# Fitting a nanobody to a bacterial DNA repair methyltransferase

A surface that mixes oily side chains with charged ones poses an awkward problem. A binder has to shield the nonpolar parts from water without stranding a charge that has no partner. Our site, on a bacterial methylated-DNA--protein-cysteine methyltransferase, is such a surface: a helical face carrying leucine, alanine, glutamate and arginine, bordered by strands and loops. Every structure here comes from a prediction model, and every effect on binding is computed from that model's assessment of the interface, not measured.

The target sequence: MKADITYARMDSPVGPLWVATTEMGICAVGLGIGQPEAFFAWLARHIAPEPPREDAETLALALAQLREYFSRIRRAFDLPLDVRGTAFQKAVWAEVARIPYGTTTTYSKIAQRIGRPGAARAVGAAVGANPLPILIPCHRVIGVGGSLTGYGGGLEVKAALLRLEGTLQRTPPHRGLGDAERHEIDFRA

The starting nanobody: QVQLVESGGGLVQAGDSLRLSCAASGLTFSDYSMGWFRQAPGREREFVASISGDGSITYGTDSVKGRFAISRDNAKNTMYLQMNSLKPEDTAVYYCAARDDNKRKLKWEYWGQGTQVTVSS

Backbone model:
């Protein structure tokens, strides 16, 4: 069970990003609180126990496209993905991947689209477990009434990504994303 | 055997233009993404630009975007880098590289020997 995992790091407006790939494609993005420790722990648990090797040349295309995204000149990624998860998680992430740039949907609508209309809580757990934030745009999934709930990298990162895409209006200086949460709070991991 | 051969490098003055070429052999060119990397002395090799088999382009940094243009001619098995408004910081060895689009690999499998570009002030 040997996987050749390589990774690279980049700076971004939402903090440092960590990106890993196997021979089959990008398998993980680390972003927000708890990184890079959570990123490397996830790789060890789900891909291979051997530590990954840093290789900016292999990741160069991915990092360049992410830079273009943060510069607002890229709205969709052309990168191979190696998505690892349960069948349910992958069904959820496939629907998340279809959400267009600059738009949002709700957890319950995703549940409906995967044929599980009563499973909004389980959908929230799967969205929070997304190993590929930004590339699988889980930041575009919001609670009913527009609340920012459930994001593995932290809700401030989620709001920053939504502002970048033009979905969330400019945040008032004192309000912050914490104030947006007080309208509807639906947190999960 | 796969070979990538760069040409078109040289010594130029700041503000000048150069066009680099990369001739590829031993592969089905349209199946490969082609890319340019560069390495200045004492620095890590950095990504400049890539172009996929179907023509999708990615540039590495904002400092080269707008000044450099990558293109390919699949009939001639050749990729190009048009470099305009050259600056001394563009001085480097420029390498051509290829990766397999059909297998969706991210690793750059094949590399040329490089061509020197020197930009004097």
């Amino acid at each position: 069970m040997k996987a050749d995992i390589t990774y690279a790091r980049m700076d971004s407006p939402v903090g440092p990003l960590w990106v890993a790939t196997t021979e089959m494609g990008i398998c993980a993005v680390g972003l927000g609180i708890g990184q890079p420790e959570a990123f490397f722990a996830w790789l060890a648990r789900h891909i291979a126990p051997e530590p990954p090797r840093e290789d900016a040349e292999t990741l160069a295309l991915a990092l360049a496209q992410l830079r273009e995204y943060f510069s607002r000149i890229r709205r969709a990624f052309d990168l191979p993905l190696d998505v690892r998860g349960t069948a349910f998680q992958k069904a959820v992430w496939a629907e998340v991947a279809r959400i267009p740039y600059g738009t949002t949907t709700t957890y319950s609508k995703i549940a409906q689209r995967i044929g599980r209309p009563g499973a909004a809580r389980a959908v929230g757990a799967a969205v929070g477990a997304n190993p590929l934030p930004i590339l699988i745009p889980c930041h575009r999934v919001i609670g009913v009434g527009g609340s920012l709930t459930g994001y593995g990298g932290g809700l401030e990162v989620k709001a920053a990504l939504l502002r970048l895409e033009g979905t969330l209006q400019r945040t008032p200086p004192h309000r912050g994303l914490g104030d947006a949460e007080r309208h509807e709070i639906d947190f999960r991991a | 055997q796969v070979q990538l051969v760069e040409s078109g490098g040289g010594l130029v003055q700041a503000g000048d233009s150069l066009r680099l070429s990369c001739a590829a052999s031993g592969l089905t060119f349209s199946d490969y993404s082609m890319g340019w990397f560069r390495q200045a002395p004492g620095r890590e090799r950095e990504f400049v630009a890539s172009i996929s088999g179907d023509g999708s382009i990615t540039y590495g940094t904002d400092s080269v975007k707008g000044r450099f243009a990558i293109s390919r001619d699949n009939a001639k098995n050749t990729m190009y880098l048009q470099m305009n408004s050259l600056k001394p910081e563009d001085t480097a060895v420029y390498y051509c590289a290829a990766r397999d689009d059909n297998k969706r690999k991210l690793k750059w499998e094949y590399w040329g020997q490089g061509t020197q570009v020197t930009v004097s002030s």

Residues are numbered sequentially along each chain, not by an antibody scheme. In the starting model, the nanobody's framework residues F37, R45, F47 and W111 lie against the target's helical face around E57, A60 and A64. CDR2 sits further along that face, and CDR3 reaches toward the target's T21, I26 and P80. A script chooses the replacements, all in the nanobody, and each variant is compared with the working design, the best one so far.

## CDR3 and the surface around the target's P80

What happens with R104→L in CDR3? Predicted affinity decreases sharply. The arginine donates a hydrogen bond to the backbone of target L79 and rests against target P80, whereas the leucine variant cannot be placed reliably on the target. Leucine could plausibly cover a proline, but it is shorter and has no side-chain donor, so the loss of polar reach is a likely cause.

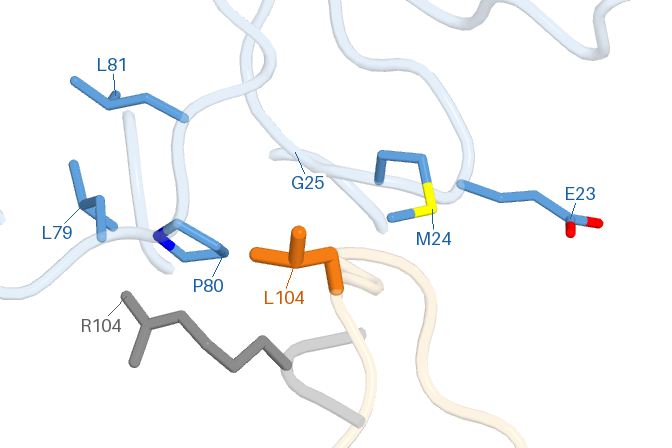
R104→L laid onto the earlier pose near target L79 and P80, with the old side chain gray, the new one orange and target residues blue. In every panel, a dashed line is a polar contact in that particular model; the description keeps to bonds found in a majority of the models.

How do Y59→F in CDR2 and K105→N and L106→M in CDR3 fare together? The modelled interface deteriorates badly. Beforehand, Y59 makes a backbone hydrogen bond to target E68, K105 only grazes target E23, and L106 nestles among target T21, I26 and P80. Afterwards, no binding arrangement is trustworthy. Flexible methionine may fill that nonpolar patch less well than leucine, but the three replacements cannot be judged separately.

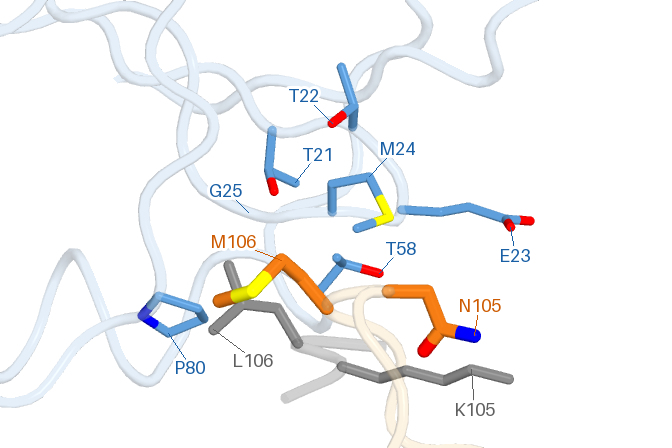
L106→M and K105→N laid onto the earlier pose, near target T21, E23 and P80.

What about L106→H alone? Again there is a large decrease in predicted affinity. Leucine's fit against target T21, I26 and P80 gives way to an uncertain placement of the whole nanobody. Histidine is flat and polar, and burying its ring nitrogens on this mostly nonpolar surface would probably cost hydrogen bonds to water with little in return.

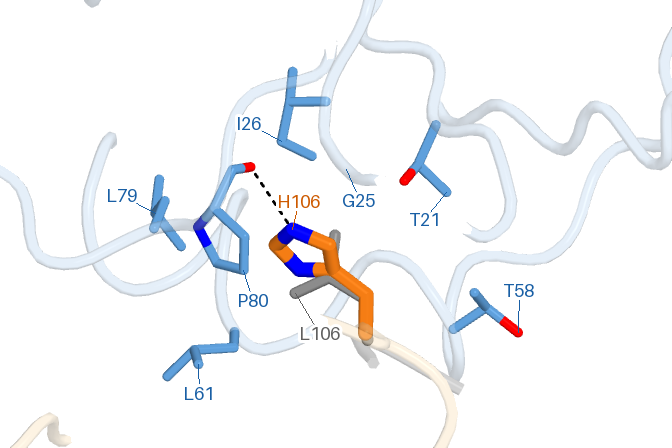
L106→H beside target T21, I26, L61 and P80.

## The helical face, from the target's L61 to E68

How does the complex respond to R99→F in CDR3? Its modelled interface deteriorates severely. R99 just brushes target L61, and with phenylalanine the model no longer settles on a pose. An aromatic ring beside a leucine sounds reasonable, and so light a contact does not explain the loss. The arginine may help hold CDR3 in shape.

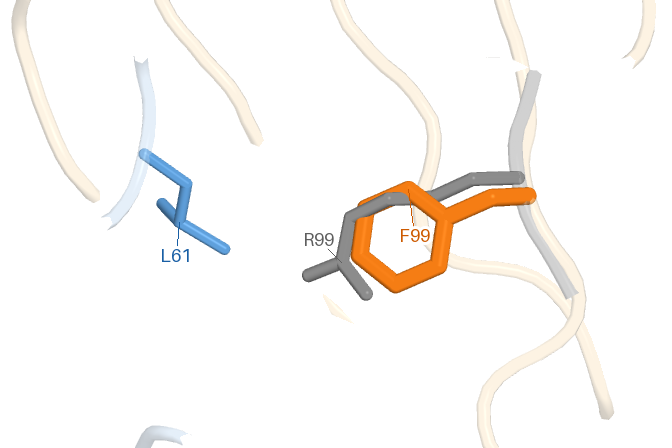
R99→F beside target L61.

What does S50→W do in CDR2? Predicted affinity decreases steeply. The small serine sits at the very edge of contact with target L61, and the tryptophan variant has no dependable docking position. There may simply be too little room between the two proteins for the largest side chain.

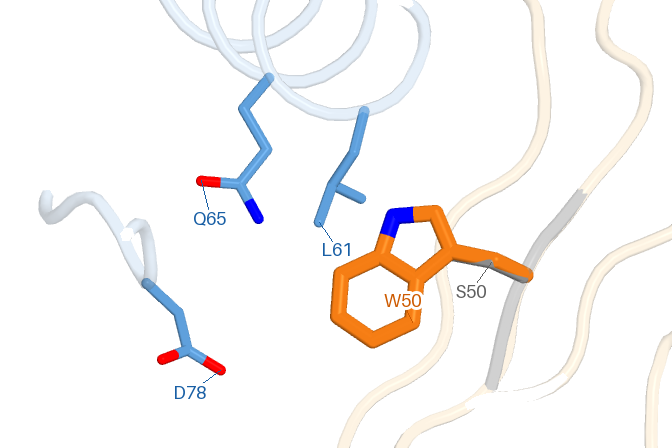
S50→W laid onto the earlier pose, near target L61 and Q65.

And Y59→N, also in CDR2? Here the modelled interface deteriorates greatly. Y59 reaches target E68 through a backbone hydrogen bond, which asparagine could in principle keep, yet the variant's pose is unresolved. The contact alone does not account for this. Perhaps the tyrosine side chain supports the local structure that presents the backbone.

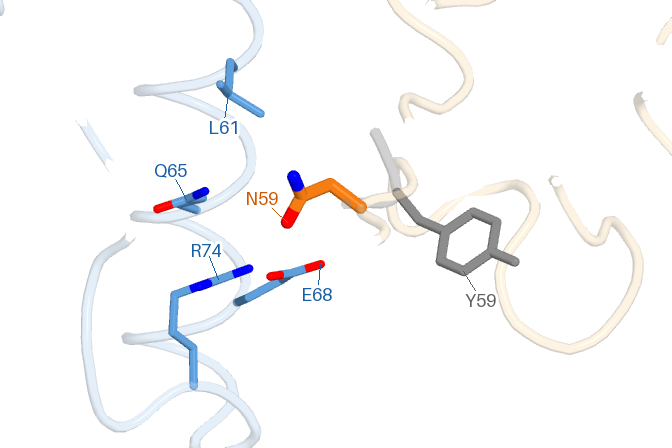
Y59→N laid onto the earlier pose, near target Q65 and E68.

What comes of T58→I, one position earlier in CDR2? Predicted affinity increases substantially. The threonine touches target L61 and A64, while isoleucine lies along A64, Q65 and E68. Both side chains branch at the beta carbon, but isoleucine trades the hydroxyl for a longer hydrocarbon arm. That arm probably covers the alanine and the nonpolar stems of the glutamine and glutamate, a reminder that polar residues offer greasy surface too. This variant becomes the working design.

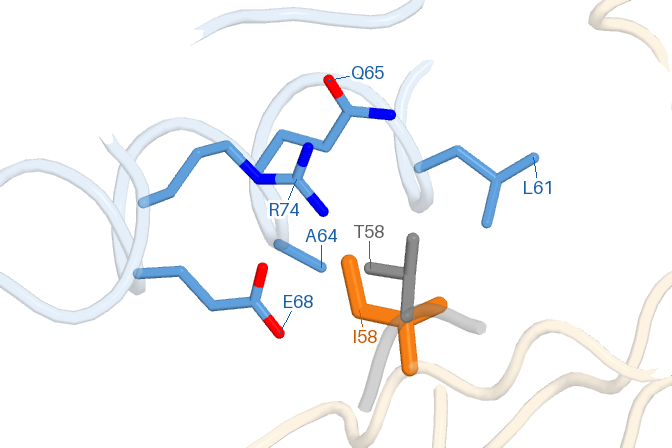
T58→I against target L61, A64, Q65 and E68.

## Along the CDR3 loop

With I58 in place, what is the effect of R104→F? The modelled interface deteriorates markedly. In the working design, R104 forms a salt bridge with target D78 as well as meeting the L79 backbone and P80. With phenylalanine, the model loses confidence in the complex. A ring can stack on proline but cannot pair with aspartate, so, as with leucine, nonpolar contact seems a poor substitute for arginine's charged tip.

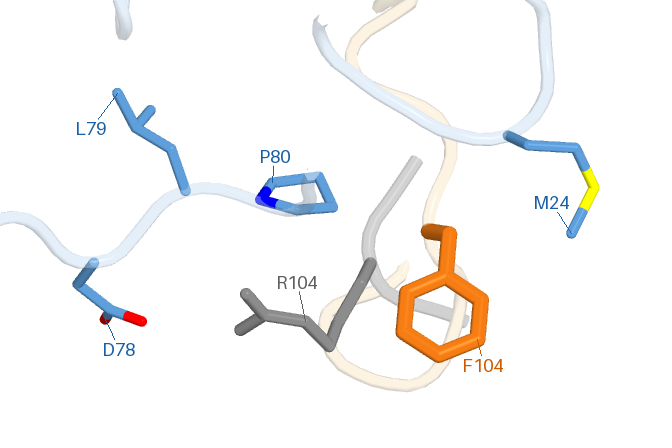
R104→F near target D78, L79 and P80.

What follows from combining N102→I, K103→R and W108→L, all in CDR3? Predicted affinity increases. Positions 102 and 103 make no lasting contact with the target before or after. W108 hydrogen-bonds to the backbone of target E57 and touches L61, while the smaller leucine simply leans on E57. The nanobody's L106 also gains contact with target L61. This variant alone cannot show which replacement matters, and all three pass into the working design.

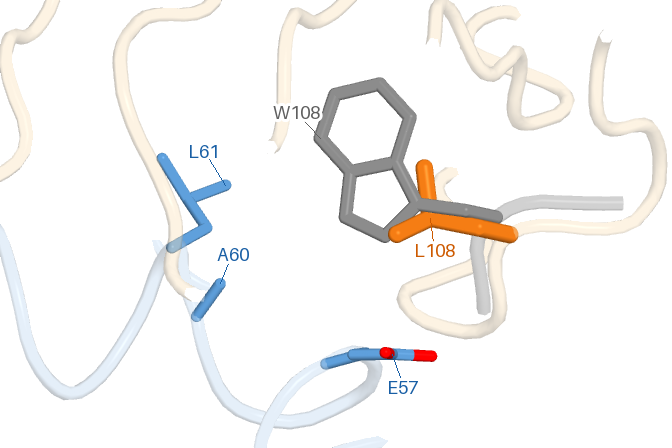
W108→L beside target E57, A60 and L61.

What if L108→W restores the tryptophan? Predicted affinity is essentially unchanged. Leucine's contact with target E57 is exchanged for the earlier backbone hydrogen bond and contact with L61, so either residue appears to serve. This suggests that the preceding gain owes more to I102, R103 or both, perhaps through loop conformation, although their contacts offer no explanation. The working design keeps L108.

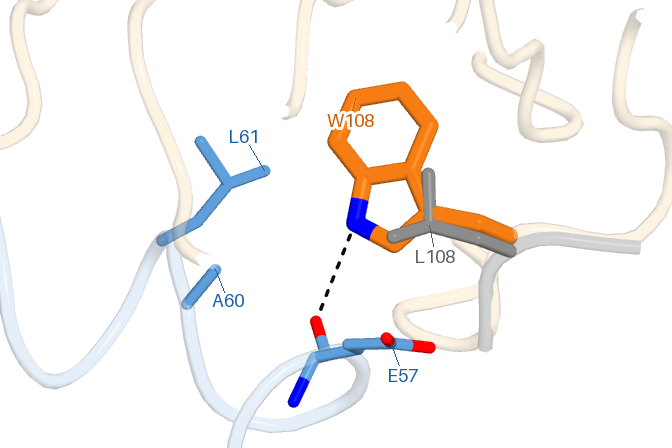
L108→W beside target E57, A60 and L61.

How does R99→P play out at the start of the loop? A large decrease in predicted affinity follows. R99 now rests against target L61, and the proline variant has no convincing pose. Proline removes the long side chain and constrains the backbone. Since phenylalanine also fares poorly here, arginine's flexible reach or its charge may be what the position needs.

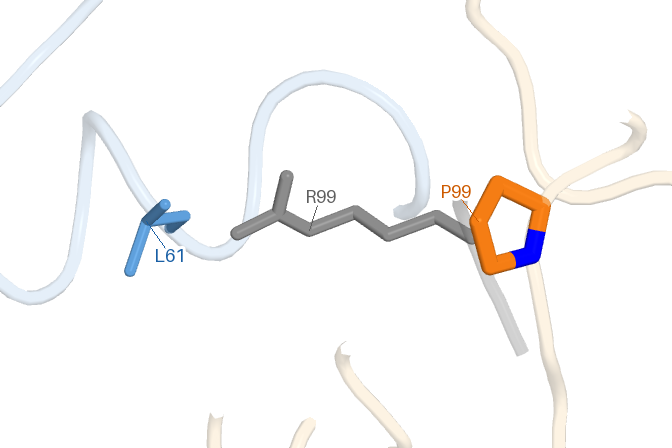
R99→P laid onto the earlier pose, near target L61.

## CDR2 and its neighbours

What happens when S50→D and I58→M in CDR2 accompany L106→D in CDR3? The modelled interface deteriorates heavily, and the nanobody adopts a different pose. Originally S50 has no persistent contact, I58 lies along the target helix from L61 to E68, and L106 covers target T21, I26, L61 and P80.

In the new pose, D50 forms salt bridges with target R72, R75 and R170, and M58 meets target L164 and G166. D106 makes backbone hydrogen bonds with target R75 and A76 but sits near the like-charged D78. An aspartate on the old nonpolar patch is a plausible trigger for the move, though it is not isolated here. New salt bridges do not by themselves make a better design.

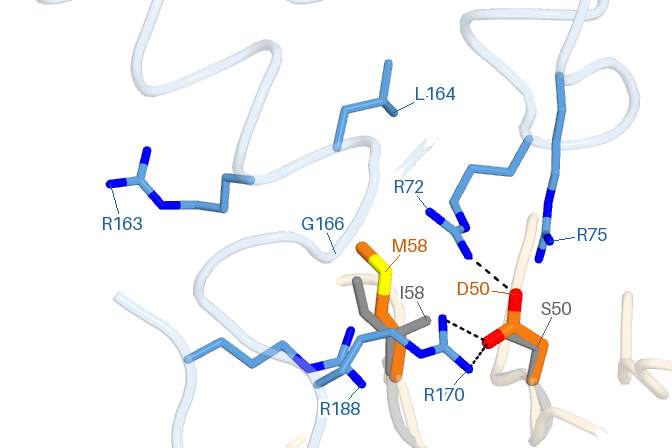
I58→M and S50→D, with the old binder laid onto the new pose, near target R72, R75, L164, G166 and R170.

Where does the single replacement S50→N lead? The modelled interface improves. Serine makes no steady contact here, whereas asparagine reaches target L61. A modest extension probably fills a gap that is too tight for tryptophan, without introducing a charge. N50 joins the working design.

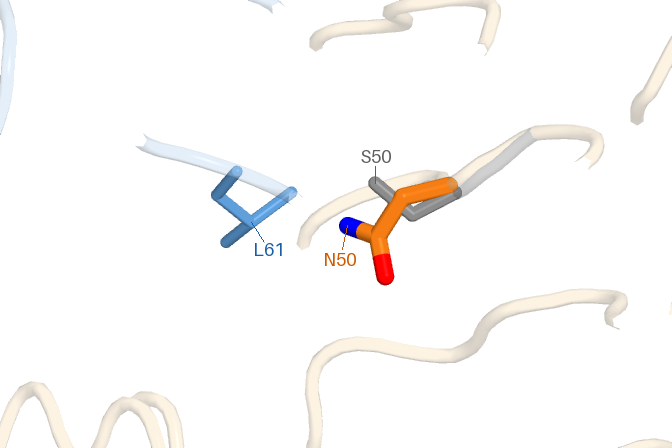
S50→N beside target L61.

Does the same exchange nearby, S52→N, behave similarly? Predicted affinity stays about level. Neither serine nor asparagine at this CDR2 position holds a contact with the target, so the extra length presumably has nothing to reach. S52 is retained.

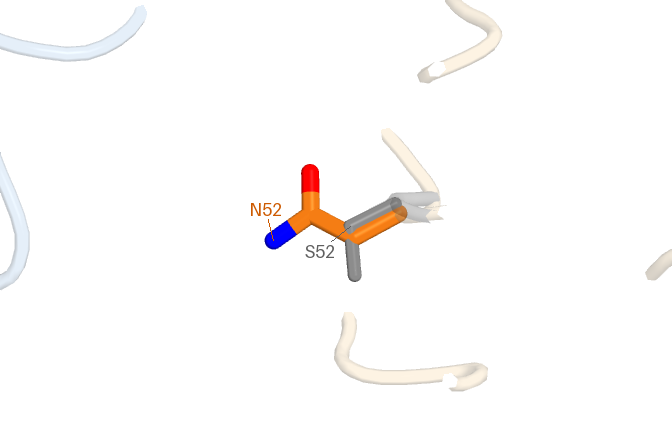
S52→N, with no target residue close enough to be drawn.

In this setting, what does I58→T do? Predicted affinity decreases. Isoleucine's contacts with target A64, Q65 and E68 disappear, and threonine touches only L61. The reversal supports the idea that the longer nonpolar side chain covers the helix better, even with N50 and the altered CDR3 present.

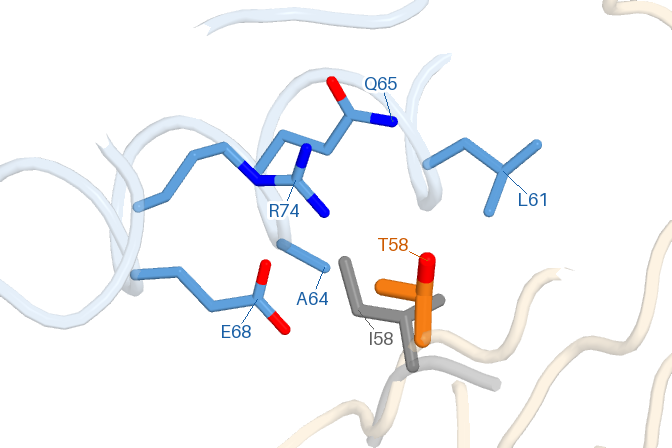
I58→T against target L61, A64, Q65 and E68.

And I58→P? The modelled interface deteriorates drastically. In place of isoleucine's fit along target A64, Q65 and E68, there is no credible pose. Proline is nonpolar, but its ring folds back onto the backbone and removes a hydrogen-bond donor, so it probably both falls short of the helix and distorts CDR2.

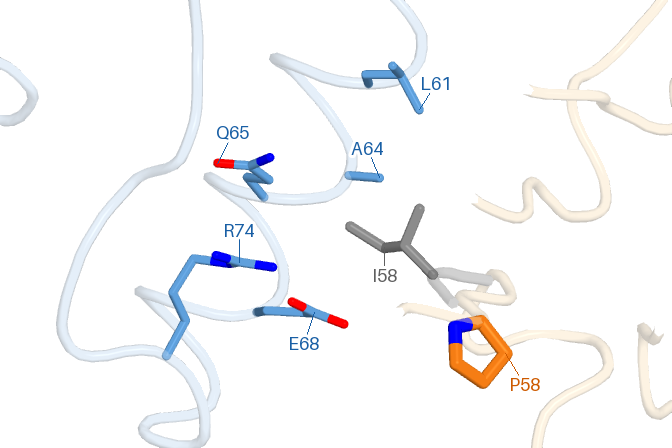
I58→P laid onto the earlier pose, near target A64, Q65 and E68.

## CDR3 between the target's D78 and R53

What is the combined effect of R104→H, L106→I and K107→F in CDR3? Predicted affinity decreases by a wide margin. In the working design, R104 pairs with target D78 and touches P80, L106 fills the nonpolar patch, and K107 sits near the like-charged target R53. The variant cannot be docked with any certainty. Removing that repulsion might help, but histidine is shorter than arginine and mostly neutral, and isoleucine branches differently from leucine. Their individual effects remain unknown.

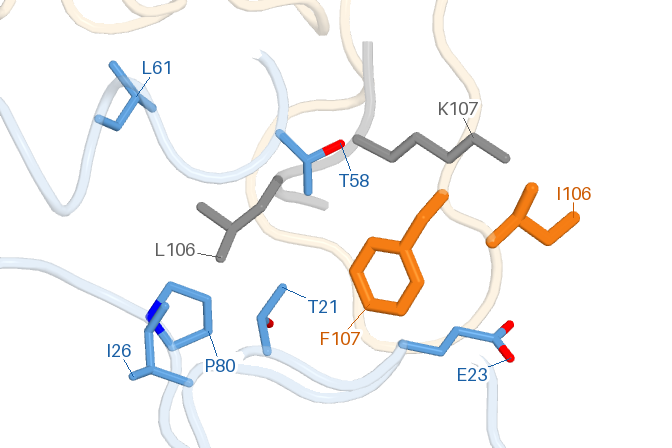
L106→I and K107→F laid onto the earlier pose, near target T21, I26, L61 and P80.

## The assembled interface

The best design overall carries S50→N, T58→I, N102→I, K103→R and W108→L. Its predicted affinity is far higher than that of the starting nanobody, and the model is confident in its interface.

Its sequence: QVQLVESGGGLVQAGDSLRLSCAASGLTFSDYSMGWFRQAPGREREFVANISGDGSIIYGTDSVKGRFAISRDNAKNTMYLQMNSLKPEDTAVYYCAARDDIRRKLKLEYWGQGTQVTVSS

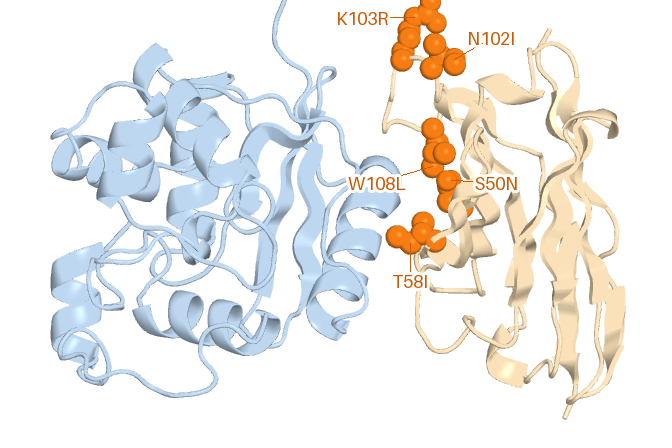
The final complex, with the target pale blue, the nanobody pale orange and the side chains that differ from the start shown as orange spheres.

## What this target wants

The predictions favor close coverage of the target's helical face. The nanobody's F37 and F47 cover target A60, with F47 extending to A64. R45 pairs with target E57, W111 lies against that same glutamate, and G60 makes a backbone hydrogen bond to target R67. These framework residues were never varied, so their importance is inferred from the model alone.

In CDR2, the preference is for isoleucine at 58, along target A64, Q65 and E68, and a modest, neutral asparagine at 50, against target L61. Tyrosine is best kept at 59. In CDR3, the predictions favor arginine at 99, leucine at 106 on the patch formed by target T21, I26, L61 and P80, and arginine at 104 to pair with target D78. Position 108 accepts leucine or tryptophan, and 52 accepts serine or asparagine. I102 and R103 are worth keeping together, although their apparent benefit is unexplained.

The predictions argue against great bulk at 50, proline at 58 or 99, phenylalanine at 99, a polar side chain at 106 and a nonpolar one at 104. Where this site is oily, they favor a side chain of fitting size and shape, and where it presents an acid, a long, positively charged partner.